# Designing a minibinder for a MarR family regulator

The target is a MarR family transcriptional regulator from Actinomycetota.

Target sequence: MKDDTPWLDEQENRIWRAFLQVSGRINAQLSESLKTTTGLTMDDYEVLVHLSESESHRLRMTELSHRLLHSQSRLTQRIDRLSKRGYVCREKCPDDGRGTFAVLTPAGMQVIKDAAPHHVKDVRAALIDLIEPKERPLVADVLERLATQARDRDLG

Starting binder: GDEELIKELEKEFNKEVKKARKEVKKYLKQKKFAKARIALNDFKVEQNYQLTSKKPKSKKIDKLFKKLSKSLQKTVEELEDEIRDAEDEDMDKQ

Folding the sequences together gives this model.
Amino acid sequence: MKDDTPWLDEQENRIWRAFLQVSGRINAQLSESLKTTTGLTMDDYEVLVHLSESESHRLRMTELSHRLLHSQSRLTQRIDRLSKRGYVCREKCPDDGRGTFAVLTPAGMQVIKDAAPHHVKDVRAALIDLIEPKERPLVADVLERLATQARDRDLG
Amino acid sequence: GDEELIKELEKEFNKEVKKARKEVKKYLKQKKFAKARIALNDFKVEQNYQLTSKKPKSKKIDKLFKKLSKSLQKTVEELEDEIRDAEDEDMDKQ
Repeated sequence: MKDDTPWLDEQENRIWRAFLQVSGRINAQLSESLKTTTGLTMDDYEVLVHLSESESHRLRMTELSHRLLHSQSRLTQRIDRLSKRGYVCREKCPDDGRGTFAVLTPAGMQVIKDAAPHHVKDVRAALIDLIEPKERPLVADVLERLATQARDRDLG
Repeated sequence: GDEELIKELEKEFNKEVKKARKEVKKYLKQKKFAKARIALNDFKVEQNYQLTSKKPKSKKIDKLFKKLSKSLQKTVEELEDEIRDAEDEDMDKQ
């Protein structure tokens, strides 16, 4: 039987290994720095950012679960923790008595605003400053294409 | 032949899984969450390389690699969950 597997060549393997190593190590470093400076885990921060960028600073729990690629049980635990800290609250959906919104509180918005400058500095040190300015348009194009494709497969 | 190679490959994979679980749990006990994440990522990278960069010699070996790839994904997801849960629990104490 003929092997039709499109095996990776040497250069393709270099891309694959580097992508996995860089993404995992950068995420670990950024998560630790965020925790040290703000008391937020990266998972906490991602929830707050998504809410802050949404209309009226709120999202249905199901939509938030899909955006974060979290199970609904894990999202519920995360929202409970953020609620205890005063950063998020729950509200019932007006048109669907069973649906629930996760809503960013003013305190939650403030903690994002306080965290963002330090987080930006960390992102620059860990990633952006390591990419030459002339390379950045190509890198952005490639990474955006990969992100779009990954998101489409999840919805698909 | 293939049967002996299959057993050897499964044994080596299971050994690496056990090693990764032990290393991650060690760092979690030490509250070194970043190191736990890095250890898990290094395990993920190495095992993905092993399972995708080698051309299987037979249909049975190819089936094994697909099985191990699913097991790898499950192991990584479980350990990611463990790290998140441990970090959340640690944060709750502060």

All structures and binding outcomes here are computational predictions, and none has been measured.

## Along the binder's second and third helices

What happens if the binder changes Y to K at position 49, D to E at 85 and E to K at 87?

Result: A large predicted loss, with no reliable pose. Originally, Y49 rests against target R17 and E87 forms a salt bridge with target K35. Both new lysines could meet positive charge, though neither is tested alone.

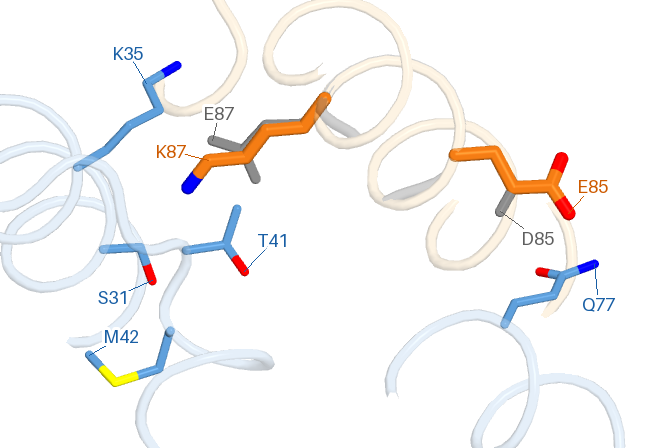
E to K at 87 and D to E at 85, overlaid on the starting pose near target K35 and T41, with old side chains gray, new ones orange and target residues blue. These views use one predicted model apiece and draw its polar contacts as dashes; the description keeps to bonds found in a majority of the models.

What about N to S at position 48, Y to S at 49 and R to E at 84?

Result: The modelled interface improves. Binder R84 sat beside the like-charged target R74, whereas E84 forms salt bridges with R74 and R78. S48 trades packing on target L20 for a hydrogen bond to W16, while S49 only grazes the target. All three mutations are carried forward and share the credit.

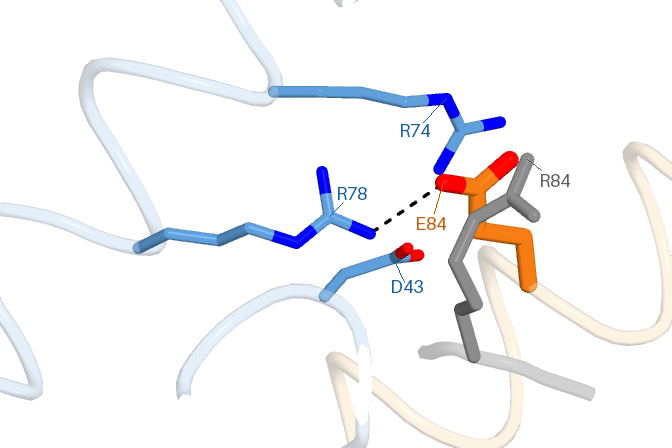
R to E at 84, with target D43, R74 and R78.

How does the binder respond to A to I at position 34, E to G at 46 and K to Q at 54?

Result: Predicted affinity is far lower, and no convincing complex forms. Glycine cannot keep E46's salt bridge with target R17 and may loosen the second helix. Isoleucine also adds bulk where A34 met target E32.

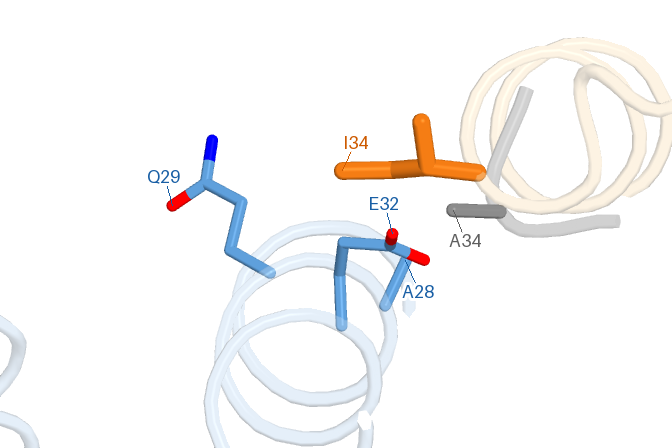
A to I at 34, with target A28, Q29 and E32.

What comes of N to Y at position 41, K to S at 44 and V to L at 45?

Result: This is a much poorer predicted binder, without a dependable pose. Binder N41 lay against target G24, and V45 against R17, L20 and Q21. Their larger replacements may crowd this stretch.

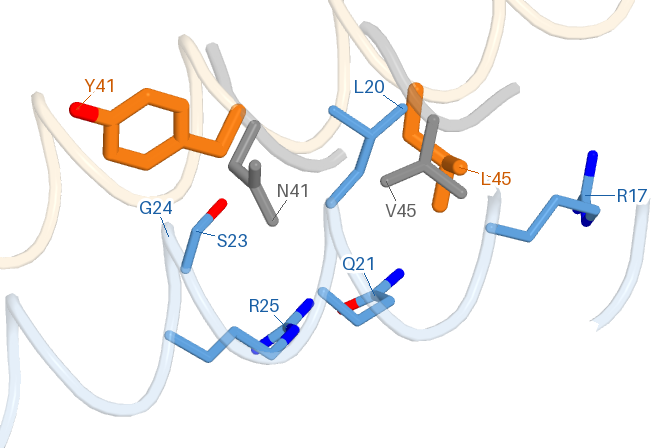
V to L at 45 and N to Y at 41, with target R17, L20, Q21 and G24.

What follows from S to D at position 49, D to A at 62 and E to R at 84?

Result: Predicted affinity is essentially unchanged, so the best design so far stays. Binder D49 pairs with target R17 as E46 lets go, and A62 removes a like charge near target D3. R84 pairs with target D43 but faces R74 and R78. These effects may cancel.

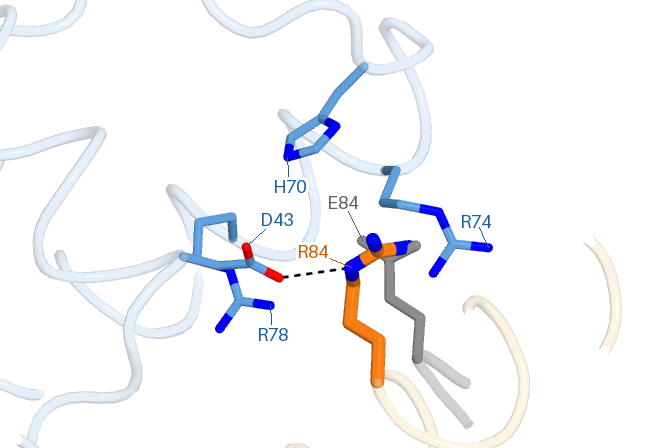
E to R at 84, with target D43, R74 and R78.

## Around target L20 and K35

What does K to Y at position 44 do alone?

Result: It gives a predicted gain and is kept. The lysine hardly reached target L20, while the tyrosine packs against it. A broad aromatic ring probably covers this hydrophobic side chain better.

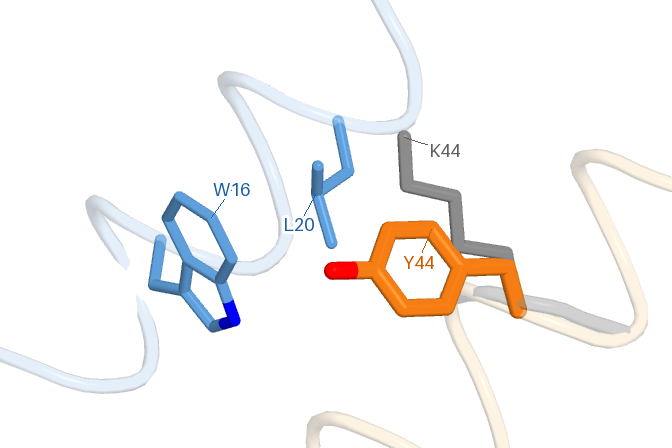
K to Y at 44, with target W16 and L20.

How about V to I at position 45, D to E at 62 and E to D at 89?

Result: The modelled interface deteriorates sharply. Binder I45 keeps valine's partners, but nearby N41 loses its packing on target G24. E62 hydrogen-bonds to target T5 while approaching the like-charged D3, and position 89 makes no lasting contact either way. Even conservative swaps can be costly together.

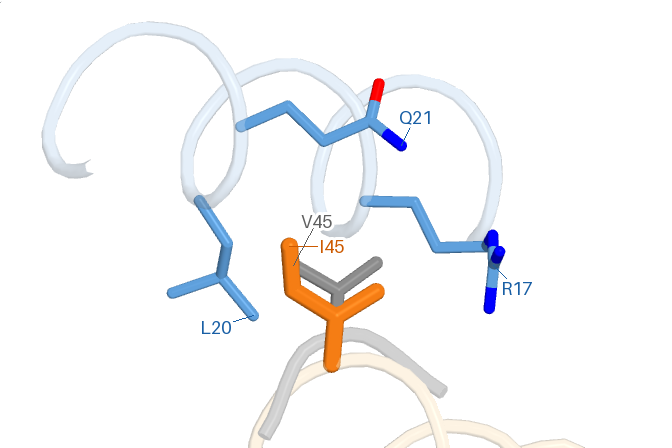
V to I at 45, with target R17, L20 and Q21.

What is the effect of E to L at position 87?

Result: Predicted affinity is lower. Leucine still packs against target T41 but cannot form the salt bridge with K35, which suggests that the negative charge matters here.

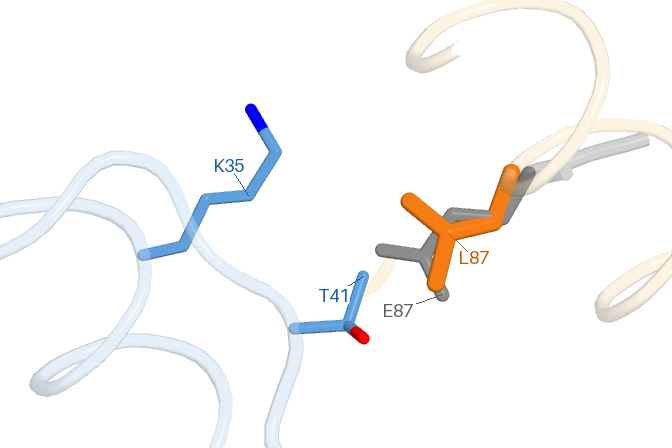
E to L at 87, with target K35 and T41.

And F to L at position 33?

Result: The predicted loss is large. Both side chains merely brush target K35, but that lysine switches its salt bridge from binder E87 to D90, and binder D88 leaves target Q77. The phenylalanine may help position the binder's helices.

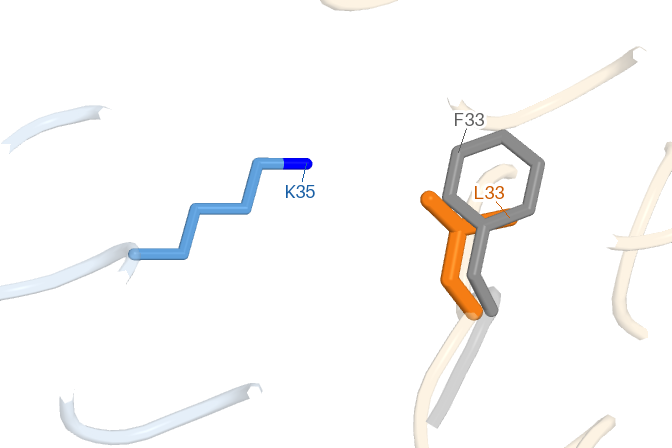
F to L at 33, with target K35.

## Across the interface, from target W7 to R81

Where do S to Y at position 48, D to L at 62 and E to Y at 84 lead?

Result: They make a far poorer predicted binder. Y48 packs on target W16 in place of a hydrogen bond, and L62 packs on target D3 and W7. Y84 hydrogen-bonds to target R78 but gives up the salt bridges, while binder T52 loses its backbone bond to target L8. The added packing apparently fails to compensate.

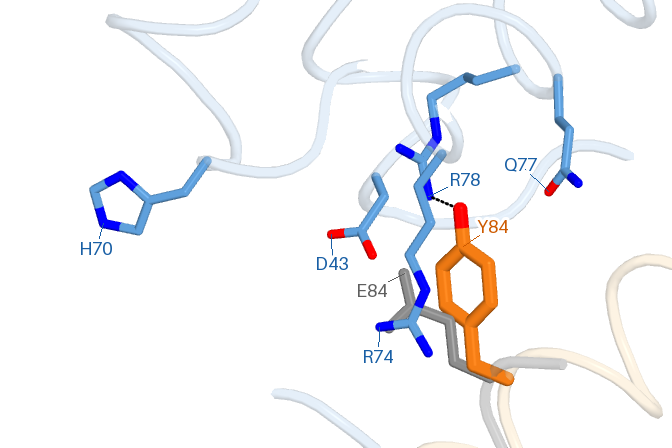
E to Y at 84, with target D43, R74 and R78.

What if the mutations are E to M at position 46, D to E at 62 and D to V at 92?

Result: Predicted affinity drops steeply. Binder E62 gains packing on target W7, but M46 and V92 forfeit salt bridges with target R17 and R81. Leaving those arginines with fewer acidic partners is a plausible cause.

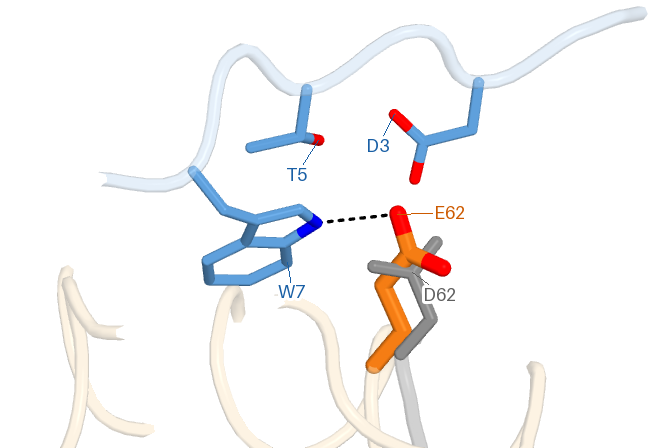
D to E at 62, with target D3, T5 and W7.

How do A to K at position 34, D to S at 85 and D to E at 92 fare?

Result: The modelled interface is much worse. Binder K34 packs on target A28 and E32 without forming a salt bridge, and E92 keeps its pairing with target R81. S85 reduces a salt bridge with target R74 to a hydrogen bond, which may contribute.

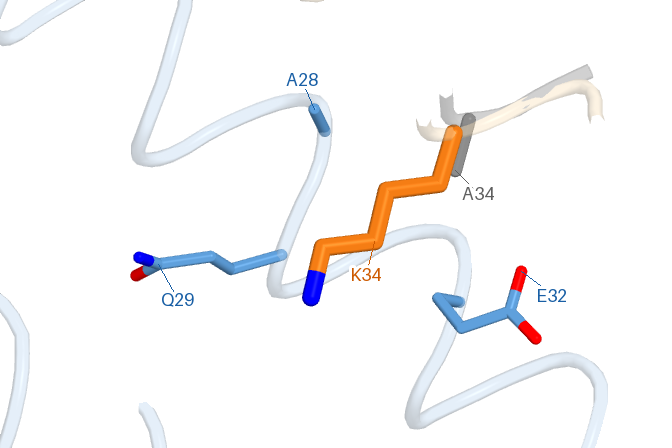
A to K at 34, with target A28, Q29 and E32.

What happens with F to R at position 33, V to S at 45 and E to R at 87?

Result: A heavy predicted loss, with no trustworthy pose. The new arginines could put positive charge near target K35, and serine offers less of the nonpolar surface that V45 presented to target L20.

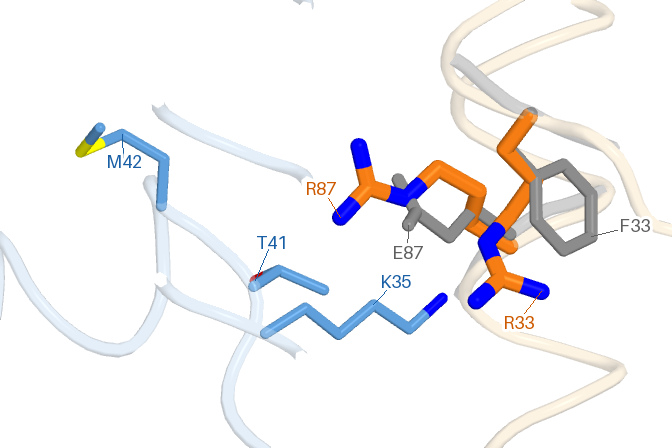
E to R at 87 and F to R at 33, overlaid on the earlier pose near target K35, T41 and M42.

## The target helix from W16 to E32

Does N to Q at position 41 make a difference?

Result: Predicted affinity falls a long way. Glutamine keeps asparagine's hydrogen bond to the backbone of target L20 and its packing on G24. Apart from distant binder D88 leaving target Q77, the contacts offer no explanation.

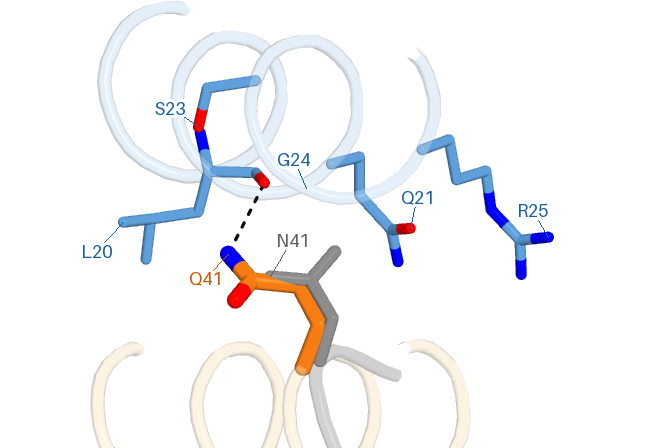
N to Q at 41, with target L20, Q21 and G24.

What does R to A at position 37 bring?

Result: This is a better predicted binder, and it becomes the best design so far. Neither side chain does more than skim target A28. Elsewhere, binder D88 gains a backbone hydrogen bond with target R81 but nears the like-charged D44. Removing the long arginine may let the binder settle differently, though the local contacts do not show why.

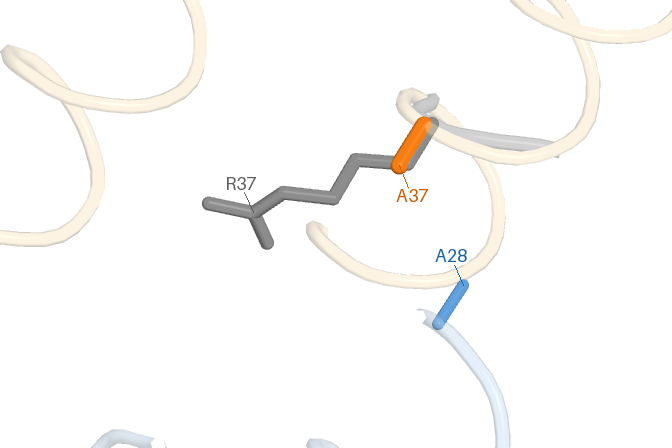
R to A at 37, with target A28.

What about A to S at position 34, N to L at 41 and T to L at 52?

Result: The modelled interface improves, and all three mutations are kept. Binder S34 hydrogen-bonds to target E32, where alanine only packed. L41 exchanges a hydrogen bond for packing across target L20, Q21 and G24. L52 retains the backbone bond to target L8 and reaches W16, which binder Y44 and S48 now also pack against. Fuller hydrophobic coverage may explain the gain, but no mutation is isolated.

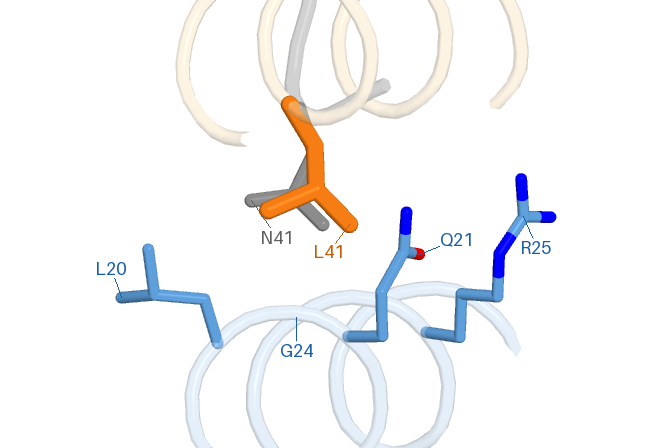
N to L at 41, with target L20, Q21, G24 and R25.

## What this target wants

That last variant is the best overall, a far better predicted binder than the start, with a confidently modelled interface.

Final binder: GDEELIKELEKEFNKEVKKARKEVKKYLKQKKFSKAAIALLDFYVEQSSQLLSKKPKSKKIDKLFKKLSKSLQKTVEELEDEIEDAEDEDMDKQ

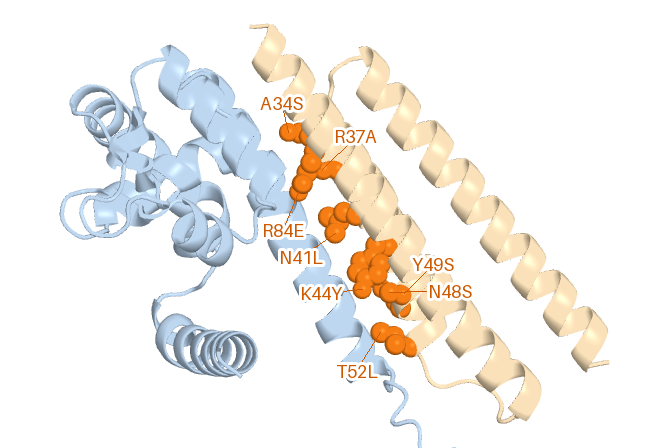
The final complex, with the target pale blue, the binder pale orange and changed side chains as orange spheres.

The predictions favor hydrophobic cover from the binder's second helix: L41, Y44, V45 and L52 lie over target L8, W16, L20 and G24. Of these, only Y44 was tested alone, and every variant replacing V45 also carried other mutations. Small side chains fit alongside, with alanine at binder position 37 and serines at 34, 48 and 49. Binder K55 and F65 add packing on target W7.

They also favor acids opposite the target's positive charges. Binder D42 and E46 meet target R25 and R17. On the third helix, binder E87 pairs with target K35, while D81, E84, D85, D88 and D92 serve the cluster of target R74, R78 and R81. Position 84 has some latitude, since a variant with arginine there held level.

The predictions argue against removing the charge at binder position 87, swapping F33 for leucine or placing glutamine at 41. More tentatively, they discourage replacing V45 or stripping the acids from 46, 85 and 92.